A helical minibinder against GrpE from Actinomycetes

Target, GrpE from Actinomycetes (possibly a single domain): MDNLRKRYARELDRERAAERSRVAGAWLPVVDNLERAIGHAGDRSDAVIEGVRSILENALQVLEQLGFPRDAEAGVPFDPGRHEVVSVVDHPDSAPGTVLEVLRPGYGEGSRQLRPAAVVVSRRGE

Starting binder, 64 residues: MSPKLRKLIEKYKKIVAEAKKLAERFDKGIDIKKVEKQMKEVQKEAKKVGKQIREEIKKMLERQ

A model of the two together, with the target as the first chain:
């Protein structure tokens, strides 16, 4: 009896995790589209682009509530659980294996990662 | 995912498309005052629909 209850609980947890991921997956293009629009605006700070930033902030709150916070943190050690390396460069002013730049934000953390952050990492001394 | 949440997500996508269109028109200098007014309305709608989405997600998570 106890093993049957444990199996049902695990299956329900998997189904709820899958539902969160499906909603987040449907939402992620919204966030990416807004990030691109802001990127194209460059250094504009007019009321229109600030409106776009406000819309993005609202969209990011949805991902956070689903359990997928934005990861765009640079200056931290590379972590294969958080990051996907796109390139490696020589950077003498930082420790080897440091995230120098986040090219594309990641979303999620720990066991609930939607996608890793795409990063540039410093090379070990050569 | 509930039908209501799916509809709200699609509504938000349309709001984002409109915001992008307004940003492009502003960048080209077309009808700047009208575009600024329209963006204020788009922001209000995004805030409203975003709140509705977060409320639906809260209901979904509470049923877990």
């Amino acid at each position: 009896m106890d093993n049957l209850r444990k199996r049902y609980a695990r299956e329900l947890d998997r189904e709820r995790a899958a539902e969160r991921s499906r909603v987040a997956g449907a939402w992620l293009p919204v966030v990416d589209n807004l990030e691109r629009a802001i990127g194209h605006a460059g250094d504009r700070s007019d009321a229109v682009i600030e409106g776009v930033r406000s819309i993005l902030e609202n969209a990011l709150q949805v991902l956070e509530q689903l359990g997928f916070p934005r990861d765009a943190e640079a200056g931290v050690p590379f972590d294969p659980g958080r990051h996907e390396v796109v390139s490696v460069v020589d950077h003498p002013d930082s420790a080897p294996g440091t995230v120098l730049e986040v090219l594309r934000p990641g979303y999620g953390e720990g066991s609930r990662q939607l996608r890793p952050a795409a990063v540039v990492v410093s090379r070990r001394g050569e | 995912m509930s039908p209501k949440l799916r509809k709200l997500i699609e509504k938000y996508k349309k709001i984002v498309a409109e915001a992008k269109k307004l940003a492009e028109r502003f960048d080209k200098g077309i009808d700047i005052k009208k575009v600024e007014k329209q963006m204020k309305e788009v922001q209000k709608e995004a805030k409203k629909v975003g709140k509705q989405i977060r409320e639906e997600i809260k209901k979904m998570l509470e049923r877990q």

The site was a mostly helical surface of GrpE, with hydrophobic V23, W27, V30, L34, V48, I55 and V62 bordered by polar residues such as R44, N58, Q61 and Q65. Both binder helices lay against it. All structures and effects described here were predicted, and none rests on a binding measurement. Each trial was made on the best design so far, called the reference, and compared with it.

Trial 1 made Q43->E in the binder's second helix, and computed binding went up. Both side chains rested against target G51. Glutamate keeps the shape of glutamine and adds a negative charge, but no new salt bridge appeared, so the contacts left the gain unexplained. E43 was carried forward.

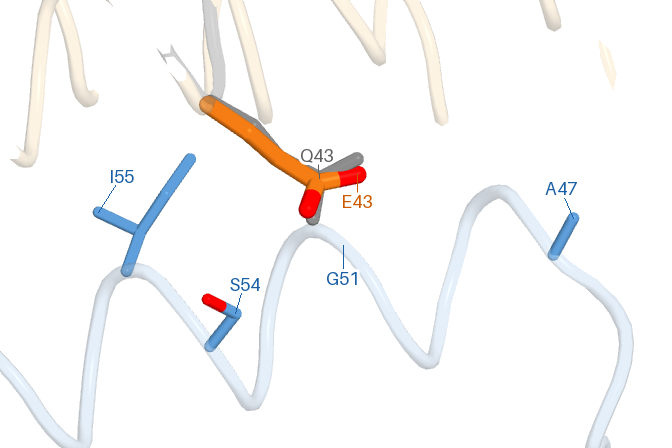
Q43->E near target G51, S54 and I55, with the old side chain in gray, the new one in orange and target residues in blue. Throughout, dashed lines are the polar contacts of just the one model drawn; some don't hold up in repeat predictions, and the text doesn't count them.

In trial 2, I9->L in the first helix was expected to hurt binding. Leucine still touched target W27, while binder E43 traded its contact with target G51 for a hydrogen bond to S54. The two isomers branch at different carbons, and isoleucine's shape may have fitted the tryptophan better. I9 stayed.

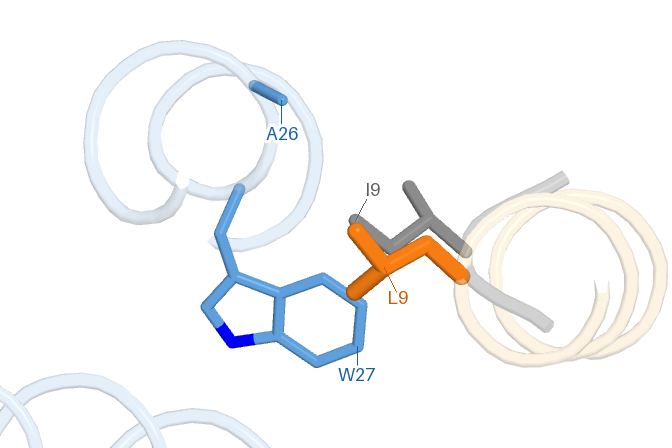
I9->L beside target A26 and W27.

Trial 3, Y12->W, was predicted to destabilize the complex severely. The tyrosine, in the first helix, had lain against target W27, V30 and I55 and hydrogen-bonded to the I55 backbone. Tryptophan is wider and lacks the hydroxyl, so it probably fitted this spot poorly. The variant could not be placed reliably on the target and was dropped.

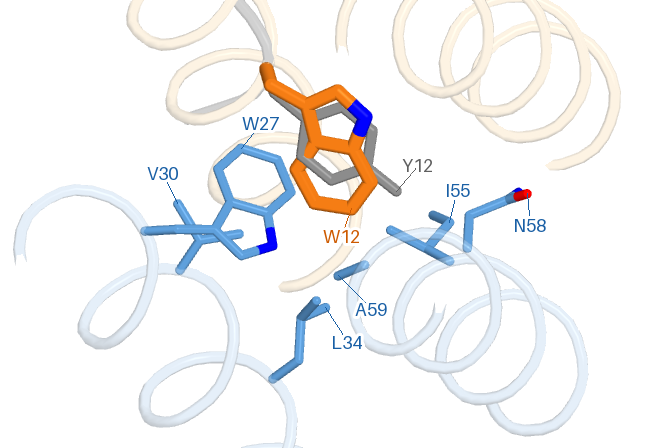
Y12->W, overlaid on the reference pose, among target W27, V30, I55 and N58.

Trial 4 combined V16->L + L22->I + A23->F in the first helix and was far less likely to bind, by the model. Position 16 moved from target L34 to W27, V30 and A59, and position 22 lost its faint touch on V48. F23 reached target A37 and V52, where alanine had only grazed the surface. The binder shifted, losing the salt bridge from its D27 to target R44 and the contact of its L5 with target V23. Added bulk may have displaced the helix, though no single mutation could be blamed. None was kept.

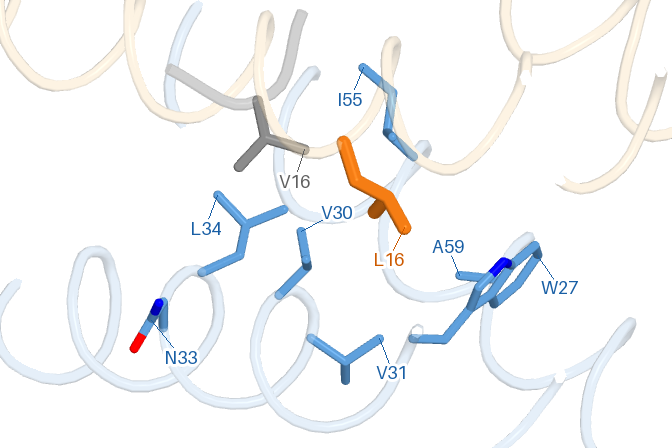
V16->L with target W27, V30, L34 and A59.

Trial 5 placed Q64->D at the binder's C-terminus and left computed binding essentially unchanged. Glutamine had touched target R16 and made a backbone hydrogen bond with it, whereas the shorter aspartate hardly reached it. That contact seemed to matter little, and Q64 stayed.

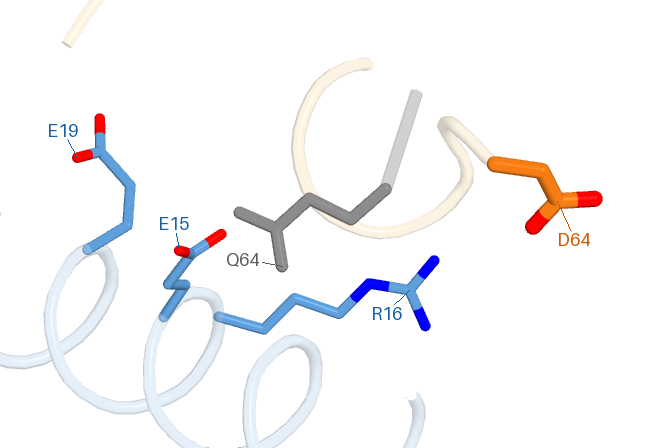
Q64->D near target E15, R16 and E19.

With E36->Y in trial 6, computed binding fell sharply. The glutamate, in the second helix, had only brushed target V48, and the variant had no dependable pose. So light a contact offered little explanation, although the lost negative charge may have mattered. E36 was retained.

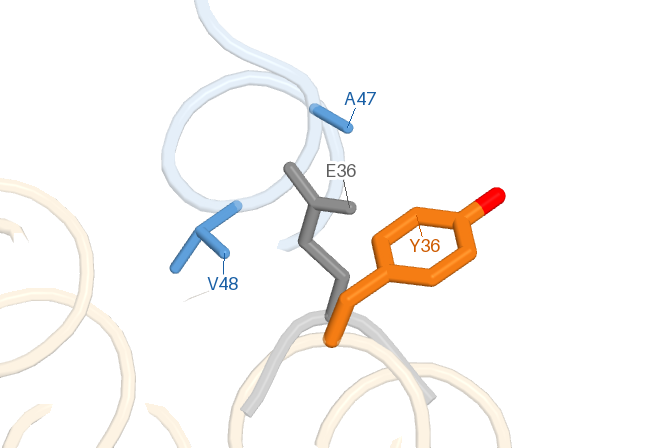
E36->Y, overlaid on the reference pose, beside target A47 and V48.

Trial 7, Q64->E, was computed to be about neutral. Glutamate kept the contact with target R16 but lost the backbone hydrogen bond. Neither acid formed a salt bridge with that arginine, perhaps because a chain end is mobile. The reference stood.

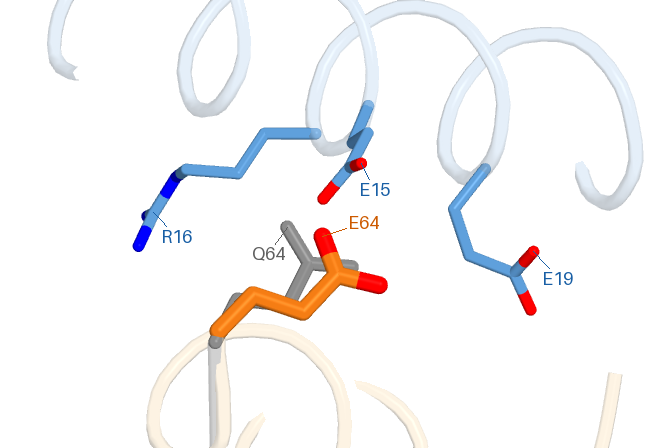
Q64->E near target E15, R16 and E19.

In trial 8, I53->T in the second helix was predicted to stabilize the complex. Threonine touched target W27 and V62, as isoleucine had. Elsewhere, binder I9 gained target A26 and binder Y12 gained target A59. Threonine is also branched at the beta carbon but is smaller, which may have let the binder settle closer. This design became the reference.

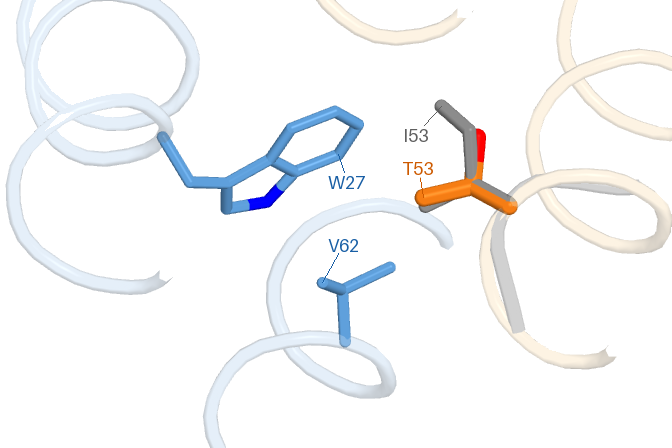
I53->T against target W27 and V62.

Trial 9, Y12->M, was computed to be strongly unfavorable. In this reference, the tyrosine touched target W27, V30, I55 and A59 and hydrogen-bonded to N58 and the I55 backbone. Methionine kept only W27 and V30. The pose moved, and binder A46 and R54 lost their hydrogen bonds to target N58. Together with the tryptophan result, this suggested that the site needed tyrosine's particular ring and hydroxyl. Y12 stayed.

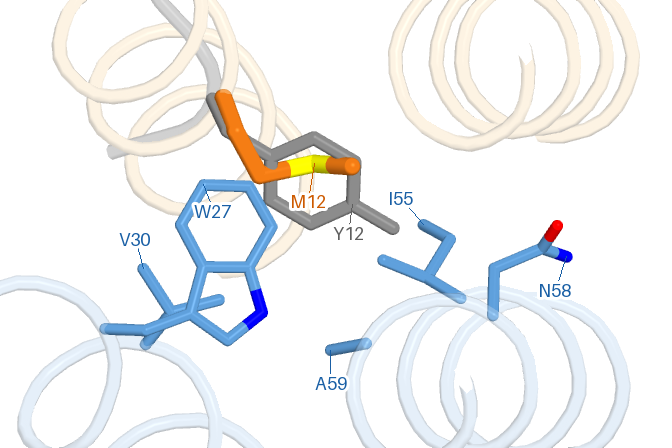
Y12->M among target W27, V30, I55, N58 and A59.

Trial 10 made M39->L in the second helix, and computed binding went down. Methionine had covered target V48 and G51, but leucine reached only V48. Glycine leaves a hollow on a helix surface, which a slender, flexible chain probably filled better than a branched one. A new hydrogen bond from binder Q64 to target R20 did not compensate, and M39 was kept.

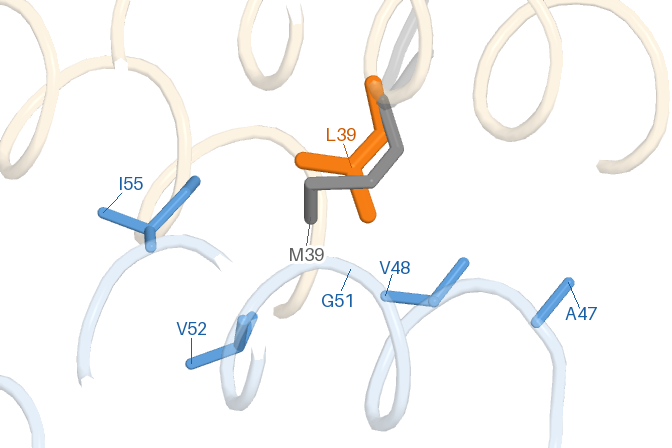
M39->L beside target V48, G51 and V52.

E36->R, in trial 11, was expected to hurt binding badly. Arginine skimmed target V48 just as glutamate had, but binder Y12 and A46 lost their hydrogen bonds to target N58. Both replacements at this position removed a negative charge from a lysine-rich binder, so the effect may have been electrostatic or internal to the binder. The mutation was discarded.

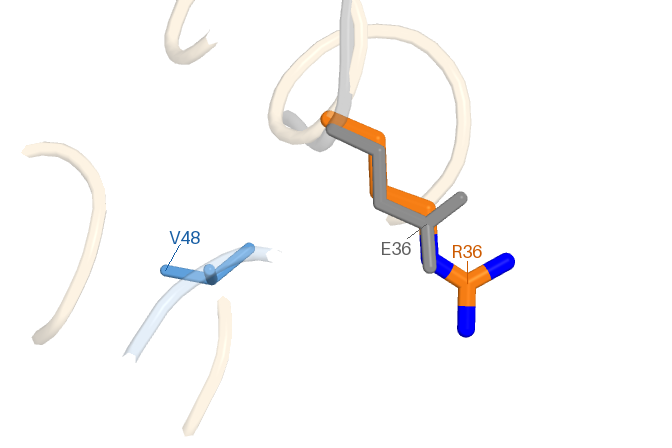
E36->R next to target V48.

Trial 12 joined Y12->M + V35->M + R54->N and was less likely to bind, by the model. M12 again held only target W27 and V30, and position 35 still just grazed V48. In the second helix, N54 kept target Q65 but gave up arginine's hydrogen bonds to N58 and Q61 and its contact with V62. New contacts formed with target R44, A47 and V52. The predicted loss was milder than with Y12->M alone, so the other two mutations may together have offset part of it. None was carried forward.

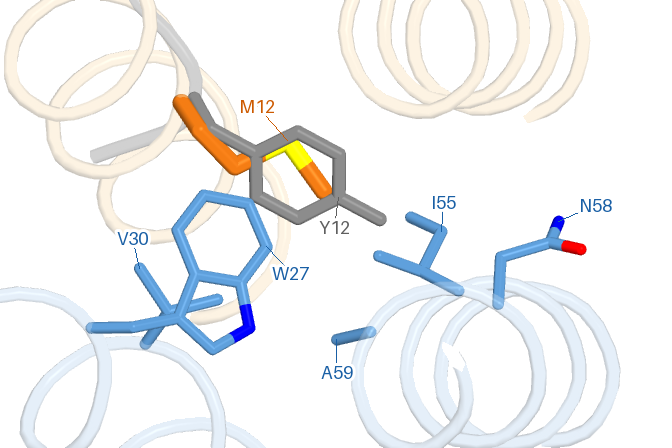
Y12->M, one mutation of this trial, with target W27, V30, I55 and N58.

Trial 13, A23->V, made no appreciable difference to computed binding. Valine made firmer contact with target V48, where alanine had lightly touched R44, V48 and V52. Binder K20 also ceased to sit near the like-charged target R36. There appeared to be room for a small hydrophobic addition, but the reference was unchanged.

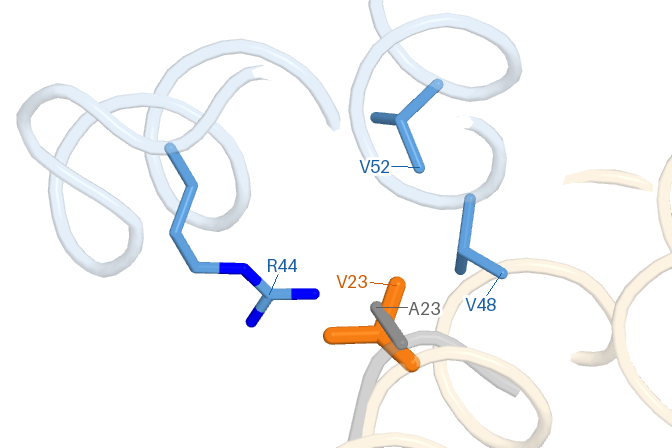
A23->V near target R44, V48 and V52.

In trial 14, M39->R was predicted to destabilize the complex greatly. Like leucine, arginine kept target V48 and lost G51, and binder A46 and R54 also lost their hydrogen bonds to target N58. A charged group on this nonpolar patch probably added to the cost of the poorer fit. M39 remained.

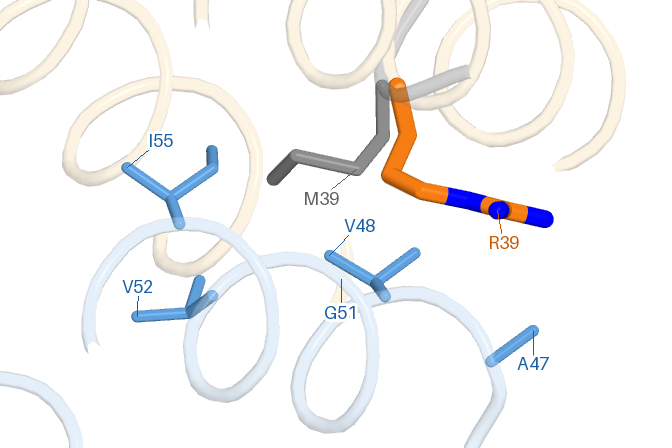
M39->R beside target V48, G51 and V52.

Trial 15 introduced E43->R + G50->P + R54->Y in the second helix, and computed binding dropped steeply. Before the change, E43 had touched target G51 and I55, G50 had grazed N58, and R54 had hydrogen-bonded to N58, Q61 and Q65. No reliable pose emerged afterwards. Proline in mid-helix was a plausible cause, but the charge reversal and the loss of R54 could not be separated from it. All three were dropped.

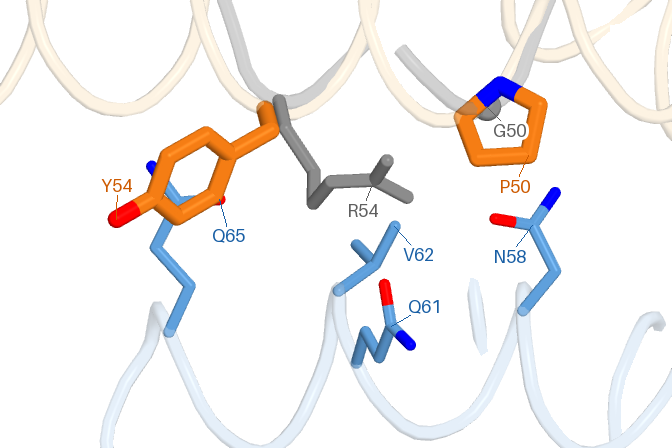
R54->Y and G50->P, overlaid on the reference pose, with target N58, Q61, V62 and Q65.

Trial 16, K20->L + A23->V + K28->R in the first helix, was computed to be favorable. Lysine 20 had touched target N33 and sat close to the positive R36, whereas leucine lightly brushed N33 and A37. Binder V23 met target V48, and position 28 had no stable target contact before or after. Binder E36 gained target A47, and Q64 gained hydrogen bonds to target E19 and R20, while those from binder M1 to E19 and Y12 to N58 were lost. Removing a repulsion may have helped, but that close approach had also vanished with A23->V alone, without a predicted gain. The credit therefore went to the combination, which became the reference.

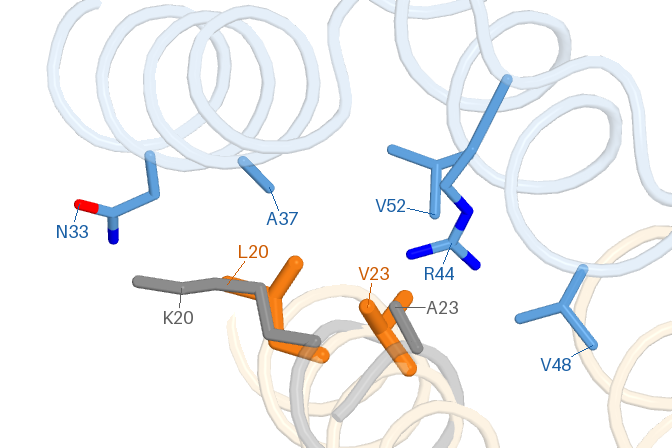
A23->V and K20->L with target N33, A37, R44 and V48.

Trial 17, K58->A in the second helix, was expected neither to help nor to hurt. Lysine and alanine both only skirted target Q65, suggesting that this side chain added little to the interface. K58 stayed.

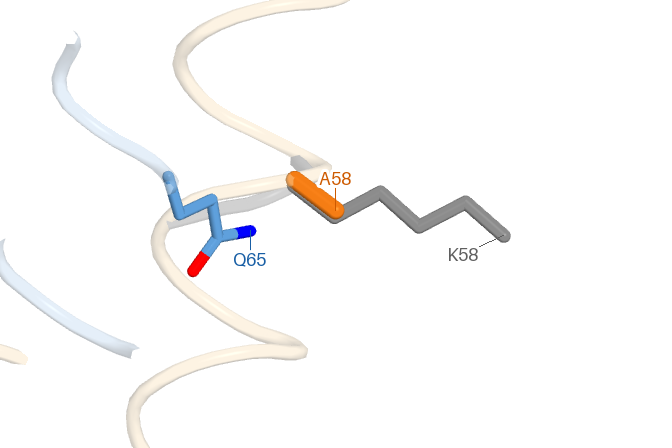
K58->A beside target Q65.

The best design overall was that of trial 16, carrying K20->L + A23->V + K28->R + Q43->E + I53->T. Its modelled interface was confident, and it was predicted to be much more likely to bind than the start.

Final binder: MSPKLRKLIEKYKKIVAEALKLVERFDRGIDIKKVEKQMKEVEKEAKKVGKQTREEIKKMLERQ

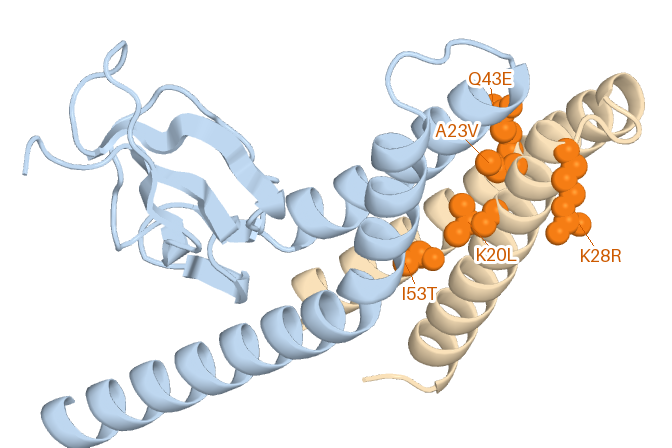
The final complex, with the target in pale blue, the binder in pale orange and the side chains that differ from the start as orange spheres.

The predictions favored a binder that covered GrpE's hydrophobic surface with closely fitted side chains. Around target W27, they preferred tyrosine at binder position 12, spanning V30 and I55 and bonding to the I55 backbone, along with isoleucine at 9 and the smaller threonine at 53. Around target V48 and G51, they preferred methionine at 39 and glutamate at 36 and 43. The final model also kept binder V16 on target L34, D27 paired with target R44, and R54 bonded to target Q61 and Q65, though none of these was tested alone. Leucine at 20, valine at 23 and arginine at 28 were favored as a set, while positions 58 and 64 tolerated the changes tried.

The predictions argued against tryptophan or methionine at binder position 12, leucine at 9, leucine or arginine at 39, and tyrosine or arginine at 36. On the weaker evidence of combined mutations, they also argued against bulky additions at 16 and 23 and a proline within the second helix.